Interviewer: The target is a cold-shock protein from Streptomyces.

Target sequence: MSQRRSGTVQAVSEGRKEAVIRADEDGADVLAAYAELSGSDGDRPTMRVGERVTYTREEQPRGPVARDIRAAV

Starting minibinder: MSEEEAMQLTPEEERRLRELISDVALNDVKFFISLLKMAKREARRLGEPFSEEEMERLLRELVRMYGFENEPEIVEEIRRVLRRVFEAVARAA

Co-folded model of the target and the binder:
């Protein structure tokens, strides 16, 4: 499994059910589909701009994506 | 202005857009700026040109998503922002 990373929600698209996370490690934009949100009520992210999240990072042909996205509370 | 700052919505642009569109639509403008940056990286990886057609395609999607087809002031303000960012992204290495 990939190492868990941390980042901040930078932008959200309600229309596409996606968000962008700015990665702490390198400042890259990491794409985050709402389908990849994980966790129960207390740990499940709301995907608001500014929210701190953790995730695993997967490199895909179109760029990095986030998996198993959780609130960093 | 740094290269990264030029590829973001400026405070002035954000202020003007907040006068014209909802917070939800503004969030999508910011999201689409990130899509432009991702499109540039993909084009470079594939050895393909990064063209203004990608910016226009994204603008059309935004306009349709929020029903701005008959709101020329809104469309032109969003176009101005996306074109500025497109040019900055195209210049980036």
């Amino acid at each position: 499994m990939s190492q868990r990373r941390s980042g901040t929600v930078q932008a959200v698209s309600e229309g596409r059910k996606e968000a962008v996370i700015r990665a702490d490690e390198d400042g890259a934009d990491v794409l985050a589909a709402y389908a990849e949100l994980s966790g129960s009520d207390g740990d499940r992210p709301t995907m608001r701009v500014g929210e701190r999240v953790t995730y695993t990072r997967e490199e895909q042909p179109r760029g990095p994506v986030a998996r198993d996205i959780r609130a960093a509370v | 202005m740094s290269e990264e700052e030029a590829m973001q919505l400026t405070p002035e642009e954000e202020r003007r857009l907040r006068e014209l569109i909802s917070d939800v639509a503004l969030n999508d403008v910011k999201f689409f700026i990130s899509l432009l940056k991702m499109a540039k990286r993909e084009a470079r990886r594939l050895g393909e040109p990064f063209s203004e057609e990608e910016m226009e395609r994204l603008l059309r999607e935004l306009v349709r998503m929020y029903g701005f087809e008959n709101e020329p002031e809104i469309v032109e303000e969003i176009r101005r922002v996306l074109r500025r960012v497109f040019e900055a992204v195209a210049r980036a290495a």

Designer: All structures and effects here are model predictions, untested by experiment.

Interviewer: What does D28Q+F31R do to the binder?

Designer: Predicted affinity is much lower. In the parent, binder D28 hydrogen-bonds to target S13, and binder F31 nestles among target residues including A11, V12, V20 and L31. The variant cannot be placed reliably. Burying a charge in that largely nonpolar patch may be costly, but either edit could be responsible.

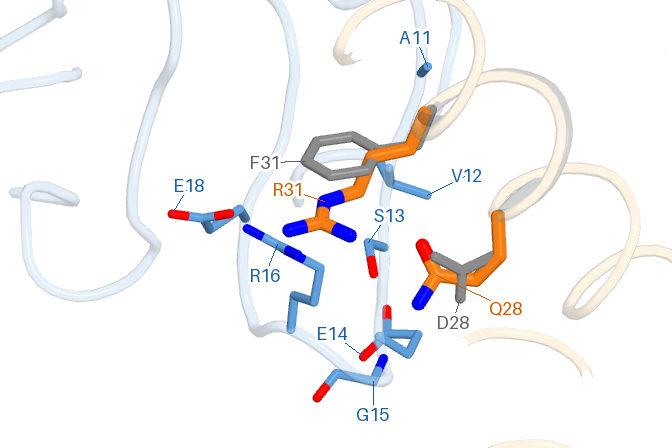
D28Q+F31R on the parent's pose, with old side chains gray, new ones orange, and target residues including A11, V12 and S13 blue. The close-ups each come from a single predicted structure, whose polar contacts are dashed; the text goes by what most predictions agree on, which may be fewer bonds.

Interviewer: And D28W alone?

Designer: It is expected to reduce affinity sharply, and no dependable binding mode emerges. Tryptophan removes the carboxylate that bonds to target S13 and probably crowds the site.

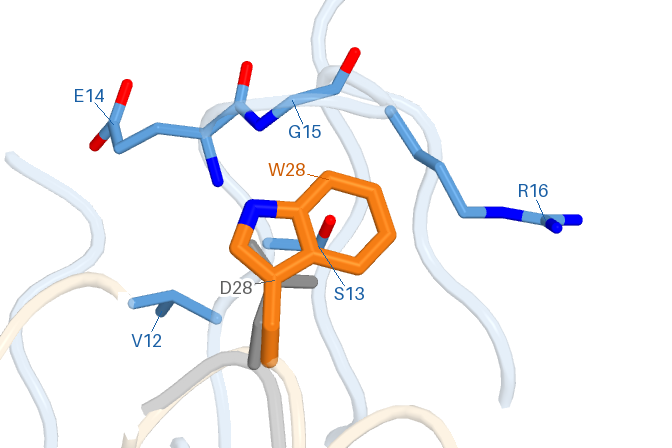
D28W laid onto the parent's pose, beside target V12 through R16.

Interviewer: How about E4N+D28A?

Designer: The predicted effect is strongly negative, again with an uncertain pose. Binder E4, on helix 1, only grazes target R22 in the parent, so I suspect alanine's inability to bond to target S13, though the edits are not separated.

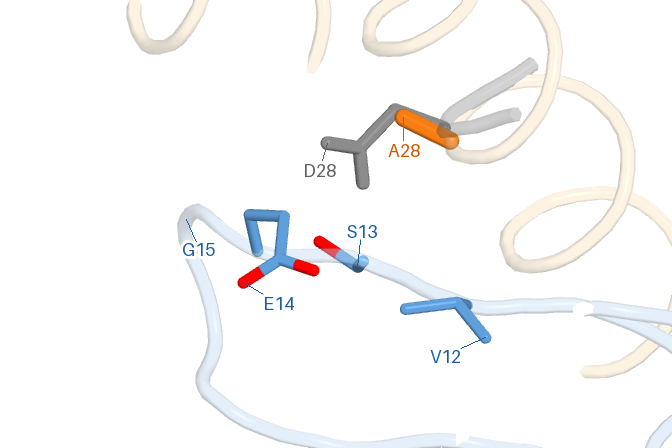
D28A beside target V12, S13, E14 and G15.

Interviewer: What happens with M38N?

Designer: Predicted affinity is lower. Binder M38, on helix 3, rests against target D29 and L31, whereas the shorter asparagine only skims target L31 and R62. Binder E42 also loses contact with target R62. Reach seems to matter here.

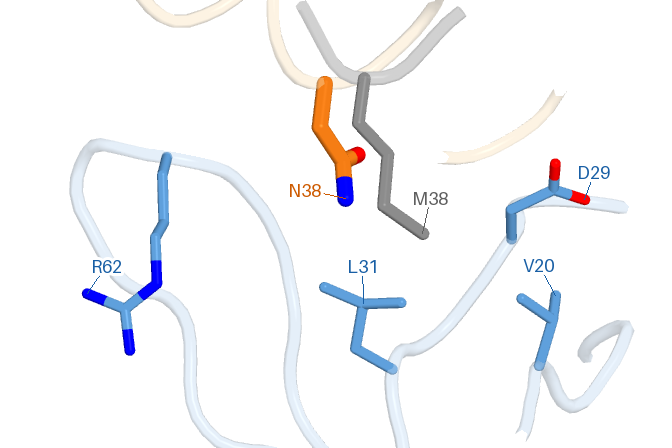
M38N with target V20, D29, L31 and R62.

Interviewer: And E61L, on helix 4?

Designer: This edit is expected to reduce affinity. Leucine cannot keep the glutamate's salt bridge to target R16. It meets target V20 and D29 instead, but in a different binding pose, so the effect may extend beyond the lost charge pair.

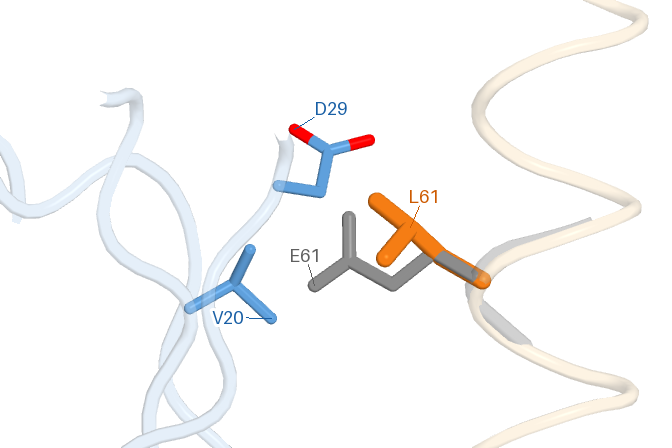
E61L near target V20 and D29, with the parent laid onto the new pose.

Interviewer: What about F31Y?

Designer: Predicted affinity is far lower. Tyrosine keeps most of the ring's contacts and adds a hydrogen bond to target E18, but loses target L31, while binder E42 leaves target R62. The hydroxyl may fit poorly in a snug pocket, although the contacts hardly explain so large a drop.

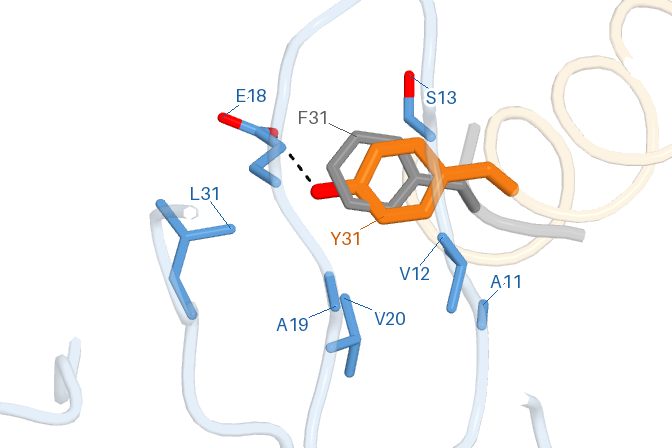
F31Y among target residues including A11, E18, V20 and L31.

Interviewer: How does E61D fare?

Designer: Its predicted effect is negative. Aspartate keeps the charge but is a carbon shorter, and the salt bridge to target R16 dwindles to a marginal contact. Other contacts shift both ways, but charge alone appears insufficient.

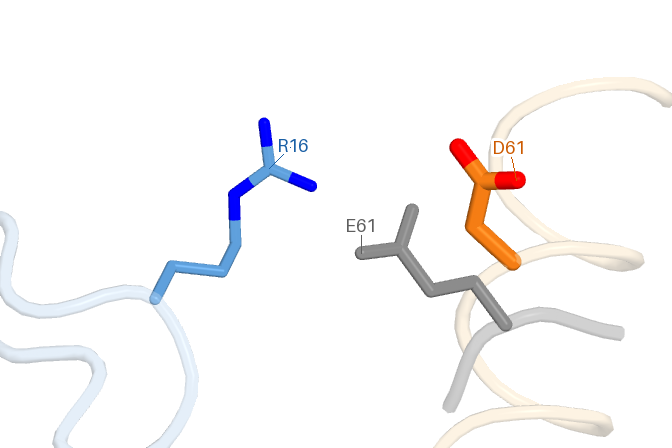
E61D beside target R16.

Interviewer: And M38R?

Designer: Predicted affinity is higher, so this variant becomes the parent. Arginine keeps methionine's contacts with target D29 and L31, reaches target G63, and hydrogen-bonds to the target backbone at D29, R62 and P64. Binder L35 loses its hold on target R16. Arginine's long stem probably stands in for methionine while its tip donates to backbone carbonyls.

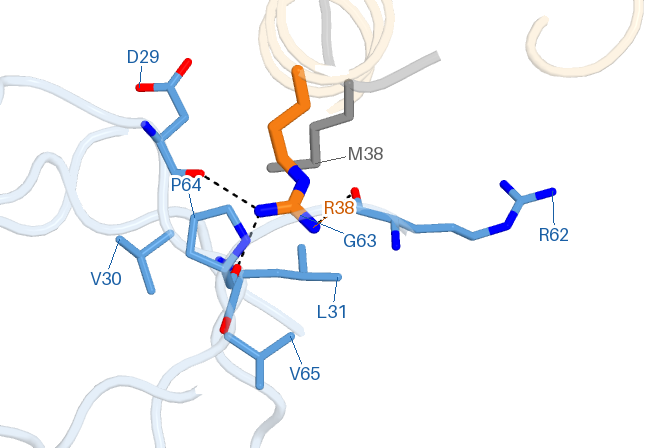
M38R with target residues including D29, L31, R62, G63 and P64.

Interviewer: What does L46Y do?

Designer: It is expected to reduce affinity. The leucine, on helix 3, has no consistent target contact, and tyrosine merely brushes target P61. Meanwhile, neighbouring binder R45 loses its hydrogen bond to that proline's backbone, which may be a poor trade.

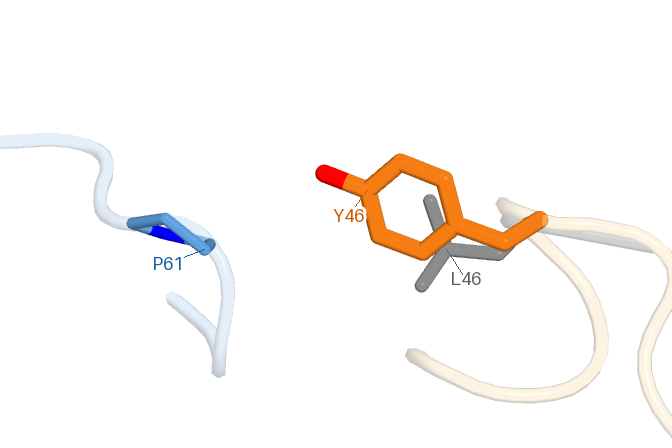
L46Y near target P61.

Interviewer: How about S34V+K37R?

Designer: The predicted effect is positive, and both edits join the parent. Serine touches target V20, while valine also meets target Q10 and D29. Lysine scarcely reaches target D29, while arginine forms a salt bridge with it and hydrogen-bonds to target Q10. Elsewhere, binder E4 gains a salt bridge to target R22, though binder F31 and R45 lose their links to target L31 and P61, respectively. Fuller coverage of the target's strands probably helps, but neither edit can be credited alone.

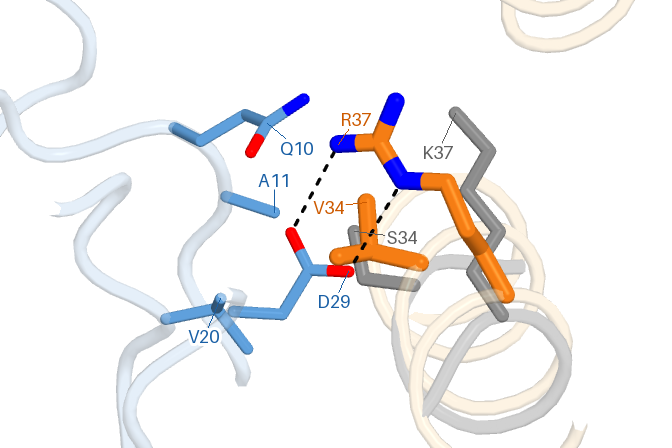
S34V+K37R with target Q10, A11, V20 and D29.

Interviewer: And R38V+R41M?

Designer: Predicted affinity is lower. Valine still touches target D29 and L31, but cannot make arginine's backbone hydrogen bonds. Binder R41 bonds to the backbone of target G27 and pairs with target D29, whereas methionine finds no lasting partner. These polar losses seem to outweigh the contacts gained elsewhere.

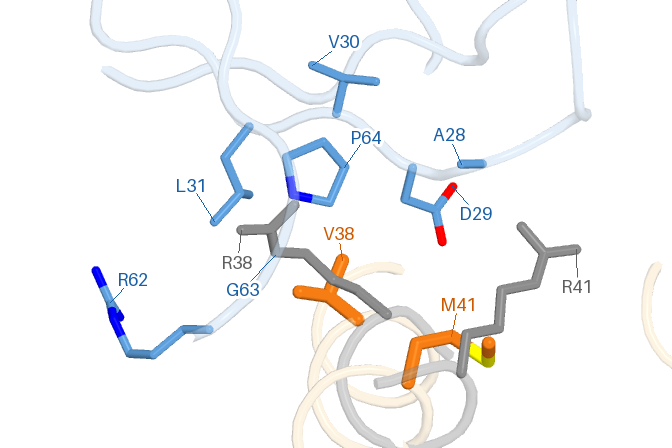
R38V+R41M with target A28 through L31 and R62 through P64.

Interviewer: What happens with D28M?

Designer: A large reduction in affinity is expected. In this parent, binder D28 hydrogen-bonds to target S13 and the backbone of target G15. Methionine lies against target G15 and R16 without those bonds, suggesting that nonpolar contact is no substitute.

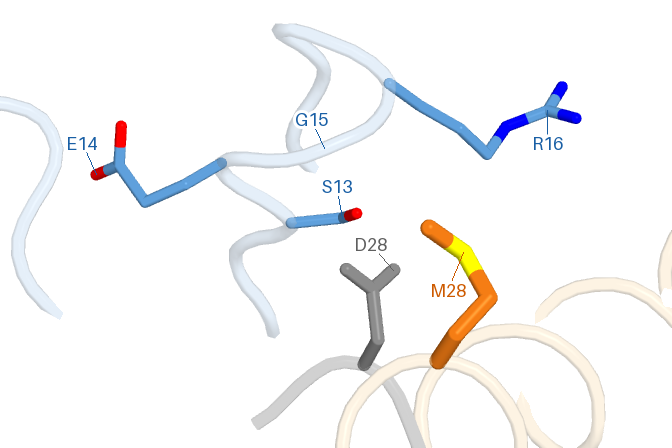
D28M beside target S13, E14, G15 and R16.

Interviewer: What about E42Y?

Designer: The predicted effect is negative. Tyrosine keeps glutamate's contacts with target R62 and G63 and adds P64 in the same loop. However, binder V34 and R37 lose their links to target Q10, and the salt bridge from binder E4 to target R22 disappears. The bulky ring may nudge helix 3 out of position.

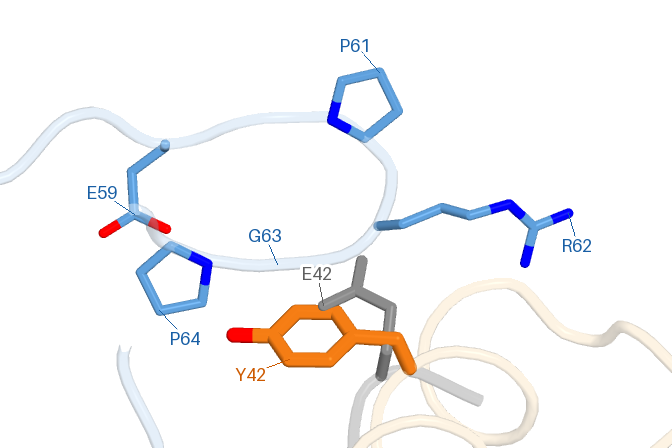
E42Y with target E59 and P61 through P64.

Interviewer: And F31W+L35I?

Designer: Predicted affinity is much lower. Tryptophan touches the same target residues as phenylalanine, and binder position 35 stays peripheral. Binder D28 and R38 lose backbone hydrogen bonds to target G15 and G63, respectively. A larger ring could wedge the surfaces apart, but isoleucine may contribute too.

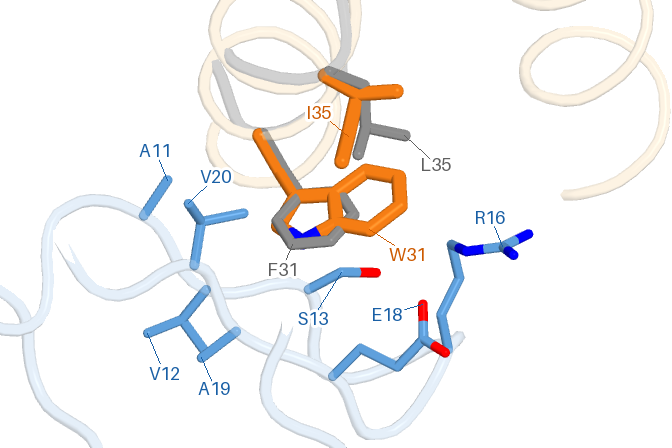
F31W+L35I with target residues including A11, S13, R16 and V20.

Interviewer: How does E42T fare?

Designer: It is expected to enhance affinity and is carried forward. Glutamate leans on target R62 and G63, whereas threonine touches that arginine and hydrogen-bonds to its backbone. Binder R45 regains its bond to target P61, and binder F31 meets target L31 again, although binder R37 loses its bond to target Q10. A compact hydroxyl side chain seems to suit this loop.

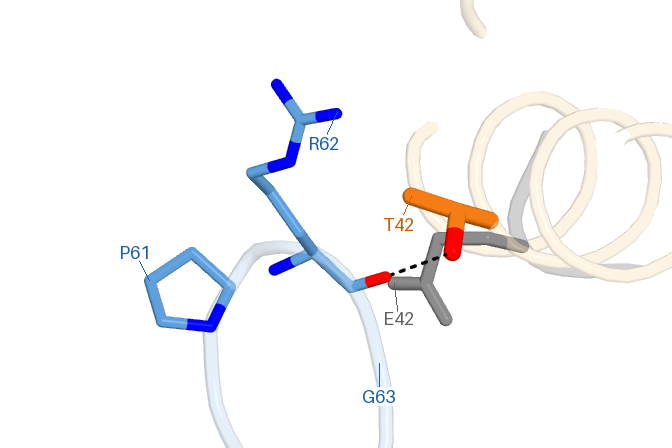
E42T beside target P61, R62 and G63.

Interviewer: What about D28E+R38S?

Designer: The predicted effect is strongly negative. Glutamate keeps the hydrogen bond to target S13 but not the one to target G15. Serine gives up arginine's whole network with target D29, L31, G63 and P64. Either loss could matter.

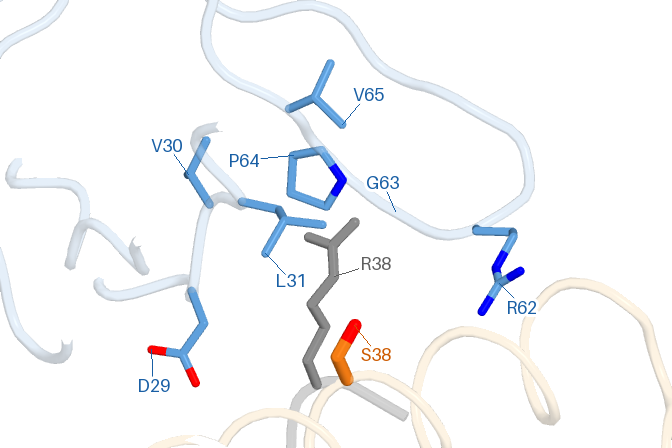
R38S with target D29 through L31 and R62 through V65.

Interviewer: And D28E by itself?

Designer: Predicted affinity is far lower even with binder R38 intact. The bond to target S13 survives, but the backbone bond to target G15 is lost, and binder V24, F31 and V34 shed contacts as others appear. Since the charge is unchanged, the extra length is the likely problem.

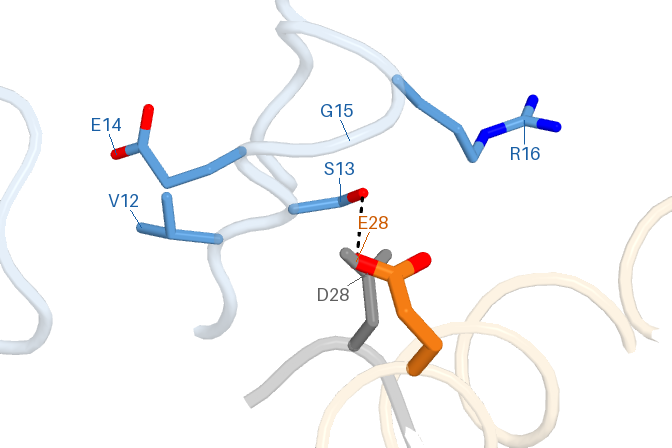
D28E beside target V12 through R16.

Interviewer: What does E61A do?

Designer: It is expected to reduce affinity. Alanine makes no stable target contact, so the salt bridge to target R16 goes. Binder D28 also loses its bond to target G15, suggesting that the bridge helps steady this region.

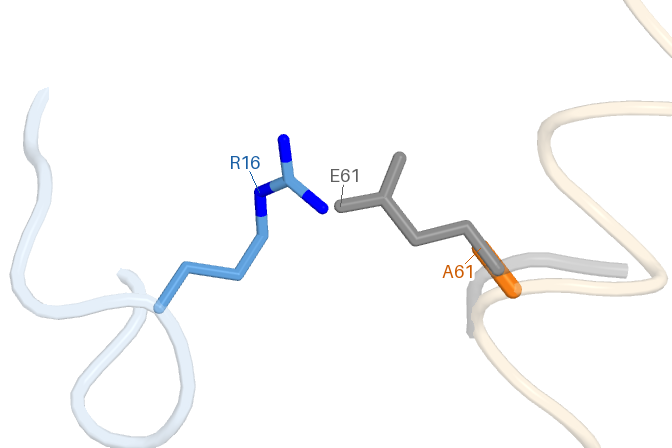
E61A beside target R16.

Interviewer: Which design comes out best overall?

Designer: The one carrying S34V+K37R+M38R+E42T. Its predicted affinity is much higher than the starting design's, and its interface is modelled with confidence.

Final sequence: MSEEEAMQLTPEEERRLRELISDVALNDVKFFIVLLRRAKRTARRLGEPFSEEEMERLLRELVRMYGFENEPEIVEEIRRVLRRVFEAVARAA

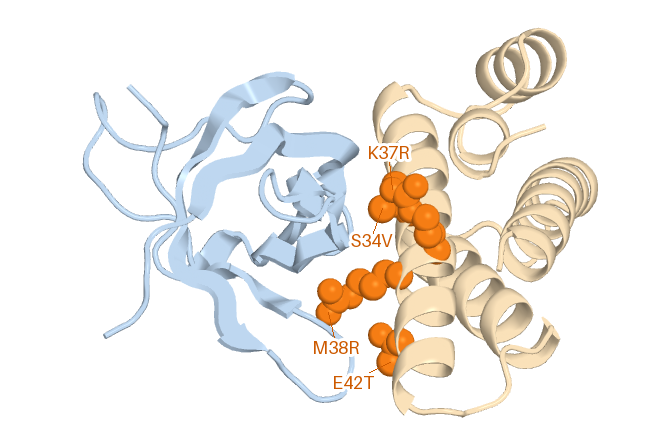
The final complex, with the target pale blue, the binder pale orange, and side chains that differ from the start as orange spheres.

Interviewer: What does this target want from a binder?

Designer: The predictions favor an interface carried by helix 3, anchored by aspartate at binder position 28 against target S13 and G15, and phenylalanine at 31 in the pocket around target A11 and V20. Further along, they favor arginine at binder position 38 to reach the target backbone, and a small polar threonine at 42 beside target R62. Binder V34 and R37 are favored as a pair, with binder R37 and R41 both engaging target D29. From helix 4, binder E61 offers the charge and reach to meet target R16.

On the binder, the predictions argue against lengthening or neutralizing D28, enlarging or charging F31, shortening the side chains at 38 or 61, and placing a bulky tyrosine at 42 or 46.